User: The target is a Streptomyces acyl carrier protein: MDRVQITETVRECVTELIGTTAFSDDDLLADHGLDSLAGVELTLNLEDRFDITFGDDELSFEHFSKVDTIVGLIEAKLGRTVPG
The starting minibinder is: NEEPEEGLSPEERARRHARRAERILRRVERKLRRRKGVSPGEIEAEKARVRRRIARFDREFRAAA

Modelled complex:
Amino acid sequence: MDRVQITETVRECVTELIGTTAFSDDDLLADHGLDSLAGVELTLNLEDRFDITFGDDELSFEHFSKVDTIVGLIEAKLGRTVPG
Amino acid sequence: NEEPEEGLSPEERARRHARRAERILRRVERKLRRRKGVSPGEIEAEKARVRRRIARFDREFRAAA
């Protein structure tokens, strides 16, 4: 799955929660009405769509503040080498 | 200055927030109960994990504002 496909999926999930596509990938989602509970729903929806699980150290505002940072996190998780 | 949502009091906002949080937890439980082989303990563990996530985001989003 390439970055364009990841971005499109993330943007779809955000749009479902905030009701608009009028945001850039580097905008703060909180400025577009994403509140804490919508953020939680976003993380659950993304885990479902990508078949991944976010760890507690990954569940921070810094990682989920913008589409671009969310996409970067998901890319890292999907490309991560499994440690022994 | 933020405009109050629908004119809700702080107490009304808290109740709405709690109802939304409860709905999230029910959705998680309902989804897991549809899966075969998921134990009650696994459901409760996942709900606990989601409760911690809610508490974390509540704190983090406030600090970011």
How does it sit?

Model: Its two helices cover a hydrophobic patch around target Leu37 and Val40. Helix 1 pairs Arg20, Arg27 and Lys31 with target Asp35, Glu41 and Asp48, while helix 2 supplies Phe57 and Phe61. All structures here are modeled, so every binding effect is a prediction, not a measurement. Each variant mutates the best binder so far, called the reference.

User: What does Ala21Leu + Phe57Arg do?

Model: Ala21 touches target Leu37, and Phe57 nestles among target Ser36, Gly39, Val40, Thr43, Leu59 and Phe64. The variant is predicted to bind far worse. Leu21 only grazes the target, and Arg57 loses much of the ring's footprint, probably because a charge suits this hydrophobic pocket poorly.

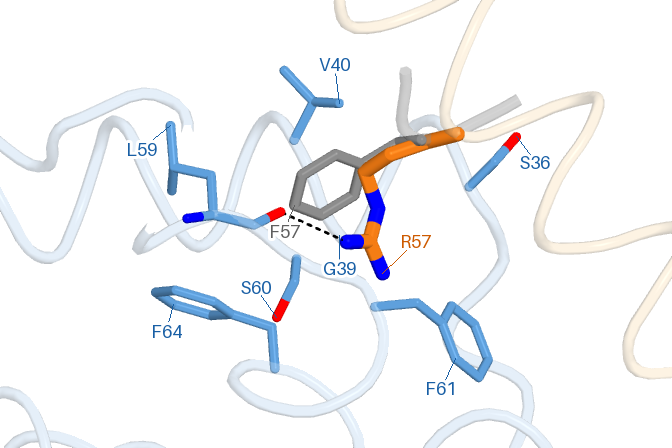
Phe57Arg near target Val40 and Phe64, with the old side chain gray, the new orange and target residues blue. In every panel, a dashed line is a polar contact in that particular model; a bond that most other predictions lack is treated as absent in the text.

User: And Arg53Leu + Glu60Tyr?

Model: Arg53 lies against target Val40 and Leu59, hydrogen-bonds to Thr43 and pairs with Glu47; Glu60 brushes target Phe61. Predicted binding is essentially unchanged. Leu53 keeps only the packing, while Tyr60 meets target Ser60 and Phe61, perhaps offsetting the lost polar bonds.

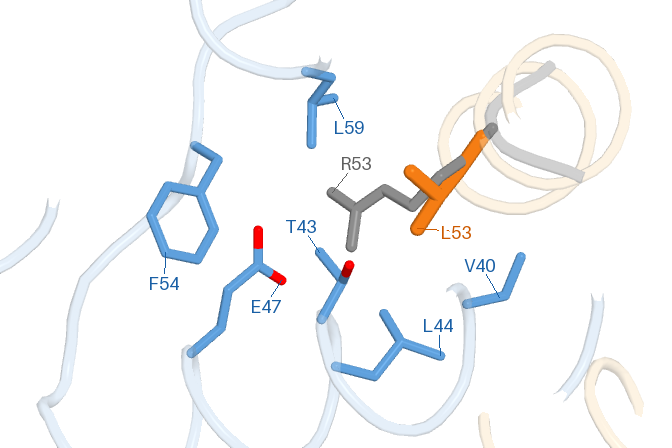
Arg53Leu beside target Thr43 and Glu47.

User: What about Val50Ile + Phe57Trp?

Model: Val50 rests on target Leu44, and Phe57 occupies the pocket. This is a poorer predicted binder. Ile50 makes little contact; Trp57 hydrogen-bonds to target Leu59's backbone but leaves Ser36. The larger side chains may fit less snugly.

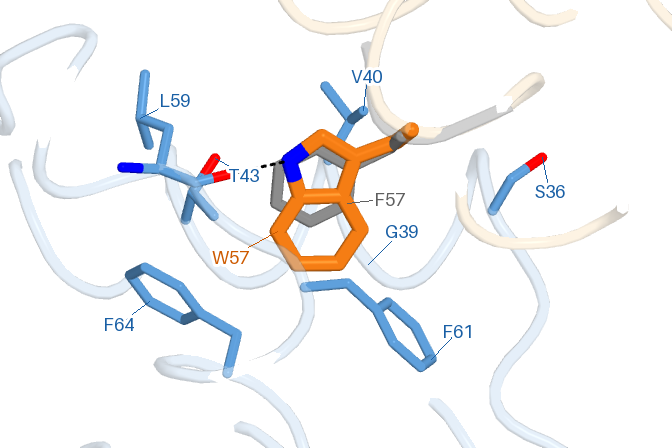
Phe57Trp among target Ser36, Val40 and Leu59.

User: How does Arg20Ala + Glu60Gln fare?

Model: Arg20 pairs with target Asp35 and leans on Leu37, while Glu60 is scarcely engaged. Predicted binding is reduced. Gln60 gains a hydrogen bond to target Phe61's backbone, but Ala20 cannot form the salt bridge, a plausible cost.

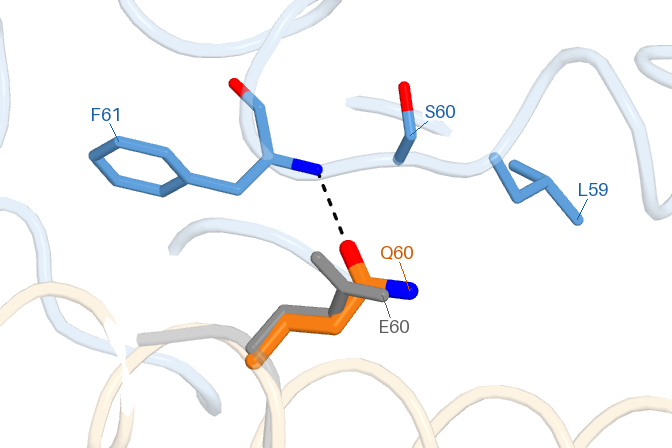
Glu60Gln near target Ser60 and Phe61.

User: What happens with Gly7Leu + Arg53Ile?

Model: Gly7, in a loop, has no lasting contact; Arg53 links to target Thr43 and Glu47. The variant is predicted to bind better and becomes the reference. Leu7 stays unengaged, Ile53 touches target Val40 and Leu59, and binder Phe57 shifts toward target Ser60 and Phe61. Hydrophobic packing may help, but neither mutation is isolated.

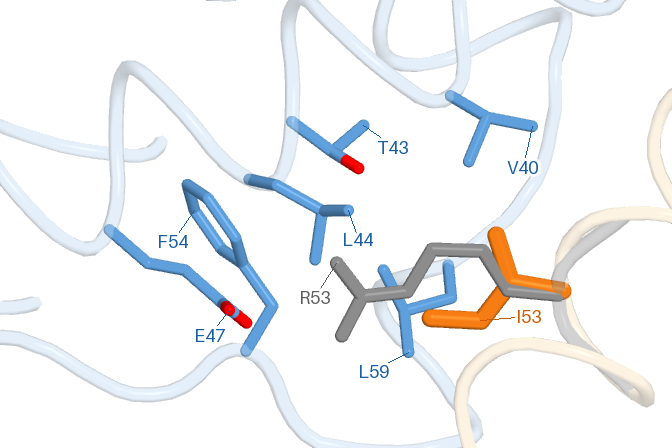
Arg53Ile beside target Val40 and Leu59.

User: And Arg20His + Glu60Lys?

Model: Arg20 pairs with target Asp35; Glu60 now touches target Ser60 and hydrogen-bonds to the backbone of target Phe61. This variant is predicted to bind worse. His20 hydrogen-bonds to target Glu41 and Lys60 pairs with target Glu62, apparently poor substitutes for the original bonds.

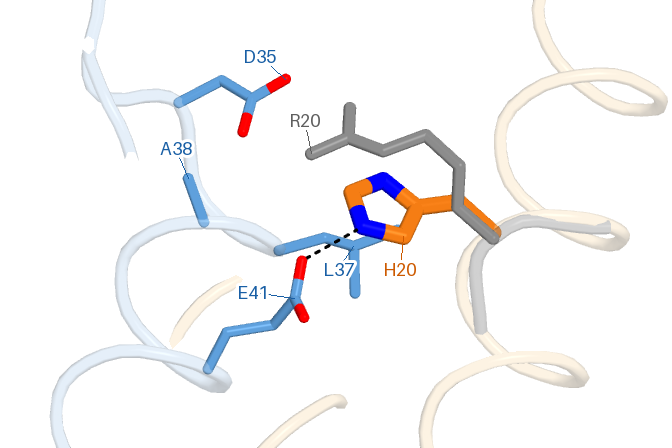
Arg20His near target Asp35 and Glu41.

User: What of Ile24Tyr + Phe61Leu?

Model: Ile24 covers target Leu37, Val40 and Glu41; binder Phe61 meets target Asp35, Ser36 and Phe61. Predicted binding is sharply reduced. Leu61 keeps those neighbors, but Tyr24 trades target Leu37 and Val40 for Leu44, likely weakening the hydrophobic core.

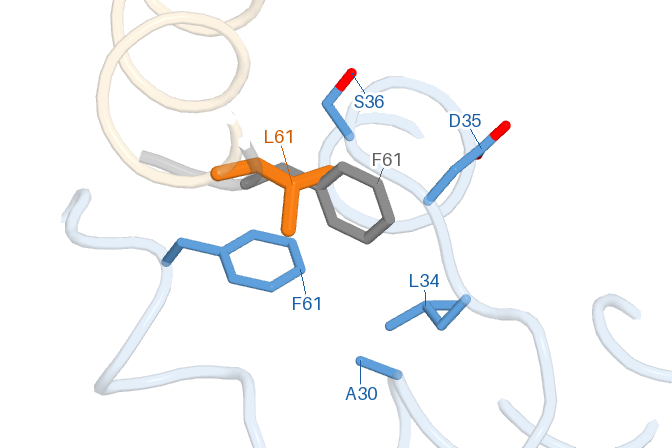
Phe61Leu facing target Asp35, Ser36 and Phe61.

User: How about Asp58Thr + Phe61Tyr?

Model: Asp58 hydrogen-bonds to target Ser36, which binder Phe61 also touches. The result is a better predicted binder and the new reference. Thr58 makes only glancing contact, Tyr61 keeps the ring's partners, and binder Phe57 gains target Leu59 and Phe64. Removing a charge near target Asp35 might help, as might the fuller packing.

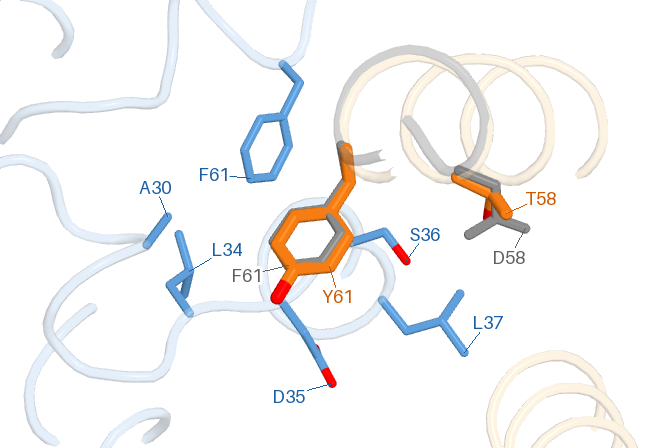
Phe61Tyr and Asp58Thr around target Asp35 and Ser36.

User: What does Glu5Asp + Glu11Ala do?

Model: Neither glutamate, in the loop or helix 1, steadily touches the target. Predicted binding stays about level, and the reference stands. The replacements are equally detached, which probably explains it.

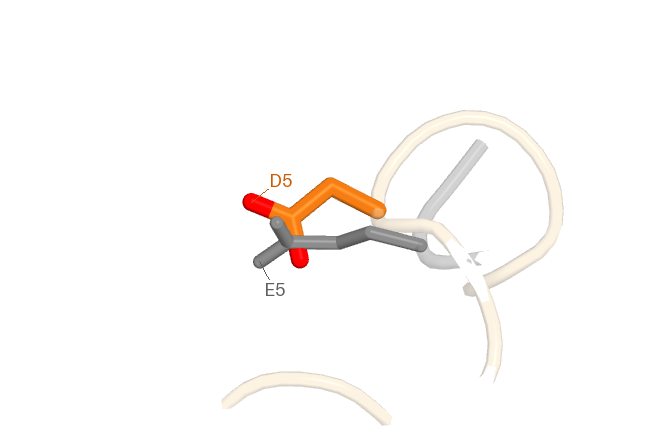
Glu5Asp, with no target residue close enough to draw.

User: And Arg20Gln + Glu60Asn?

Model: Arg20 holds target Asp35, and Glu60 the backbone of target Phe61. The variant scores far below the reference in predicted binding. Gln20 and Asn60 still touch the target, but both bonds vanish, as does binder Arg56's to target Asp56. These polar anchors seem to matter collectively.

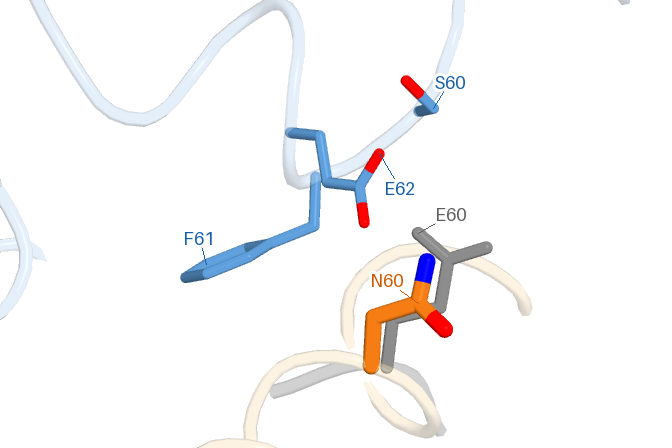
Glu60Asn near target Ser60 and Phe61.

User: What about Ile53Arg + Ala64Leu?

Model: Ile53 contacts target Val40 and Leu59; Ala64 now has no steady partner. Predicted binding hardly changes, so neither is kept. Arg53 recovers target Thr43 and Glu47, and Leu64 reaches target Phe61. Position 53 appears to accept either chemistry.

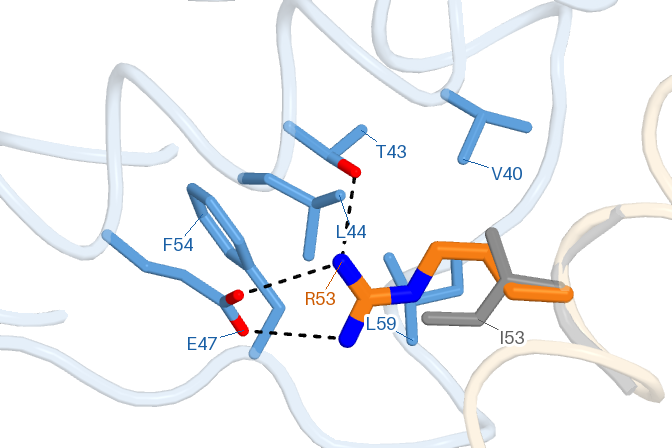
Ile53Arg beside target Thr43 and Glu47.

User: How does Arg35Glu + Glu60Arg fare?

Model: Arg35 sits unengaged in a binder loop, while Glu60 bonds to target Phe61's backbone. This is a much poorer predicted binder. Glu35 stays unengaged; Arg60 pairs with target Glu62 but loses the backbone bond, and binder Arg56 loses its bond to target Asp56. As with lysine, the new salt bridge seems not to compensate.

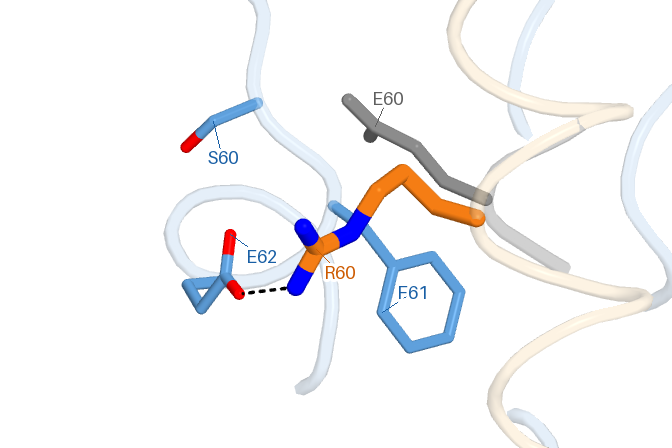
Glu60Arg near target Phe61 and Glu62.

User: What happens with Pro40Glu + Phe57Tyr?

Model: Pro40, in helix 2, makes no steady contact; Phe57 fills the pocket beside target Thr43. Predicted binding is improved, making this the reference. Tyr57 keeps the packing and adds a hydrogen bond to target Thr43, a likely benefit. Glu40 remains unengaged, though replacing proline could affect the helix.

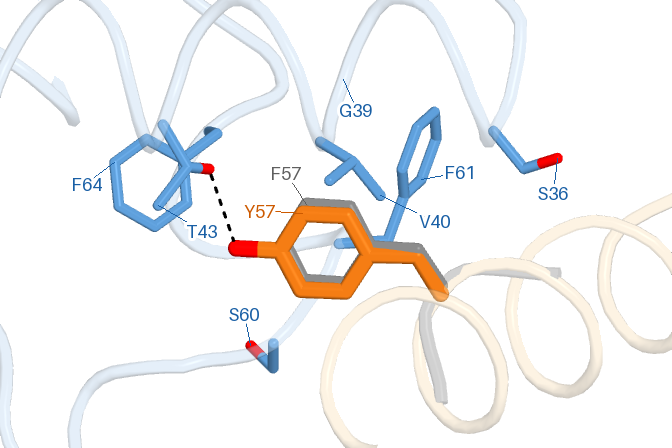
Phe57Tyr among target Val40, Thr43 and Phe64.

User: And Ala21Phe + Tyr57Asn?

Model: Ala21 skims target Leu37, and Tyr57 spans the pocket. The variant is predicted to bind much worse. Phe21 adds no real contact, Asn57 reaches only target Ser36 and Val40, and binder Arg27 loses target Glu41. Emptying the pocket is the probable cause.

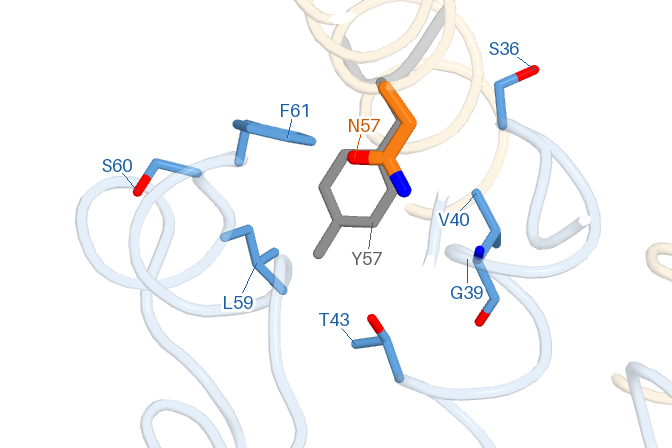
Tyr57Asn near target Ser36 and Val40.

User: What of Lys31His + Arg56Ile?

Model: Lys31 pairs with target Asp48, and Arg56 hydrogen-bonds to the backbone of target Asp56 and Leu59. Predicted binding is reduced. His31 loses contact, and Ile56, with no side-chain donor, merely brushes the target. Long, basic side chains seem suited to this acidic rim.

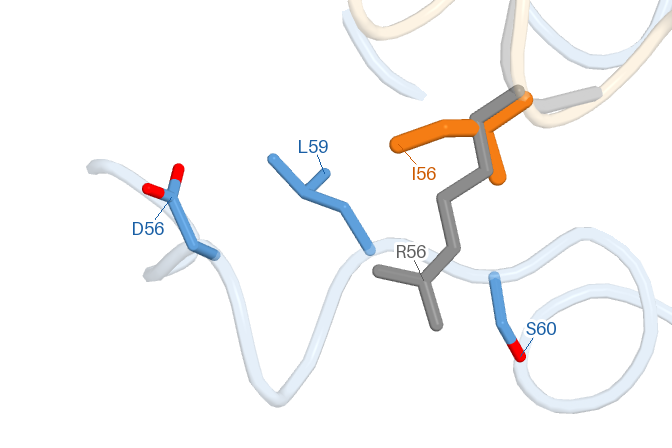
Arg56Ile near target Asp56, Leu59 and Ser60.

User: How about Ile53Val + Tyr57Ile?

Model: Both original residues cover target Val40 and Leu59, and Tyr57 bonds to target Thr43. The variant scores below the reference in predicted binding. Val53 retains only target Leu59, while Ile57 misses target Thr43, Phe61 and Phe64, suggesting that smaller side chains underfill the site.

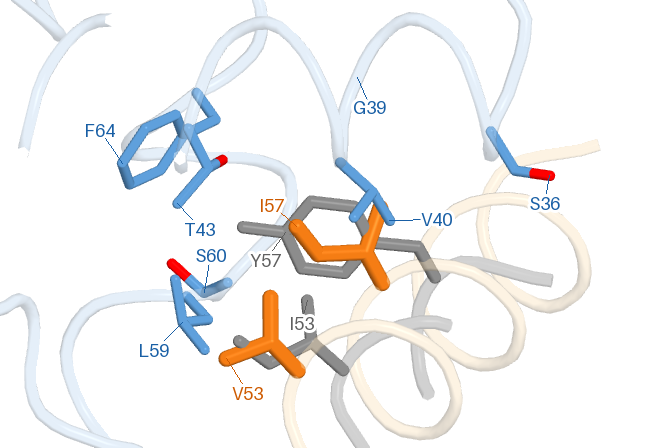
Tyr57Ile and Ile53Val around target Val40 and Leu59.

User: What does Tyr57Phe + Tyr61Phe do?

Model: Tyr57 hydrogen-bonds to target Thr43; Tyr61 meets target Asp35, Ser36 and Phe61. This is a poorer predicted binder. Both rings keep their neighbors, but the Thr43 bond disappears. That suggests a role for Tyr57's hydroxyl, though Tyr61's may also contribute.

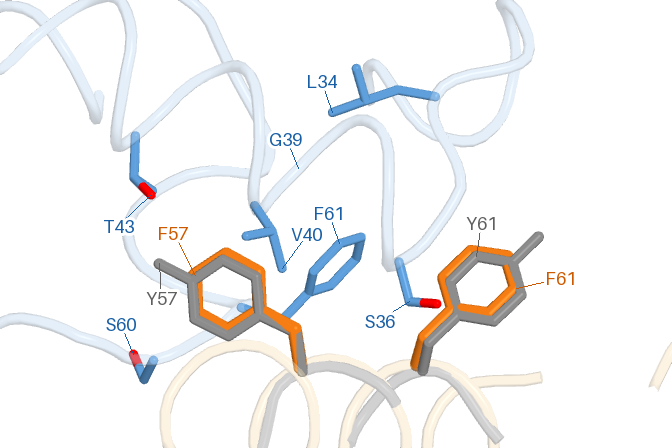
Tyr57Phe and Tyr61Phe near target Ser36, Thr43 and Phe61.

User: And Ile24Val + Arg49Trp?

Model: Ile24 covers target Leu37, Val40 and Glu41, and Arg49 pairs with target Glu47. Predicted binding is greatly reduced, and the modeled placement is too uncertain to describe new contacts. Shrinking a core residue or removing the salt bridge could each be responsible.

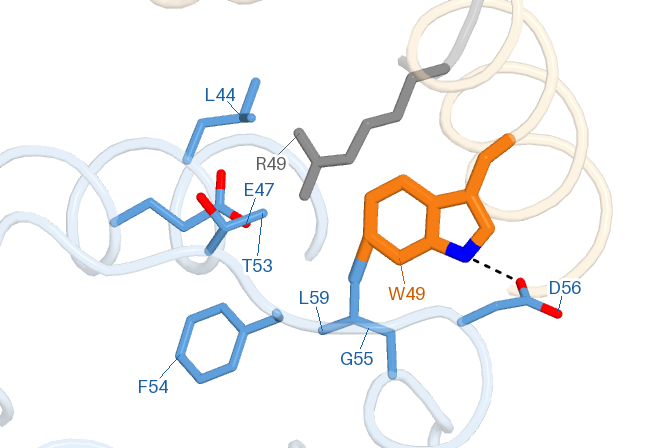
Arg49Trp near target Leu44 and Glu47.

User: Which design is best overall?

Model: The reference carrying Gly7Leu + Pro40Glu + Arg53Ile + Phe57Tyr + Asp58Thr + Phe61Tyr is predicted to bind far better than the start, with a confidently modeled interface.
Its sequence is: NEEPEELLSPEERARRHARRAERILRRVERKLRRRKGVSEGEIEAEKARVRRIIARYTREYRAAA

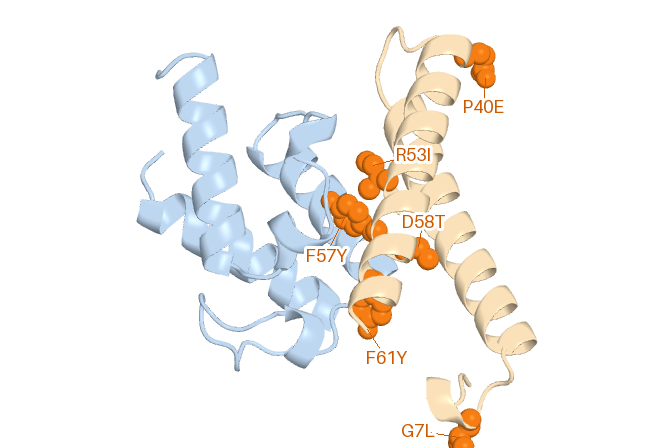
The final complex, with the target pale blue, the binder pale orange and side chains differing from the start as orange spheres.

User: What does this target want from a binder?

Model: The predictions favor a hydrophobic core with polar anchors around it, though paired mutations leave individual contributions uncertain. Binder position 57 suits an aromatic ring, preferably tyrosine reaching target Thr43, with Tyr61 alongside at target Asp35, Ser36 and Phe61. Binder Ile24, Val50, Ile53 and Ile54 cover target Leu37, Val40, Leu44 and Leu59, although position 53 also tolerates arginine or leucine.

Around the rim, the favored design keeps binder Arg20, Arg27, Lys31 and Arg49 opposite target Asp35, Glu41, Asp48 and Glu47, with binder Arg56 and Glu60 bonding to the target backbone. The predictions argue against charged, smaller or oversized residues at binder position 57, resizing Ile24, stripping the basic anchors, and making position 60 positive merely to reach target Glu62.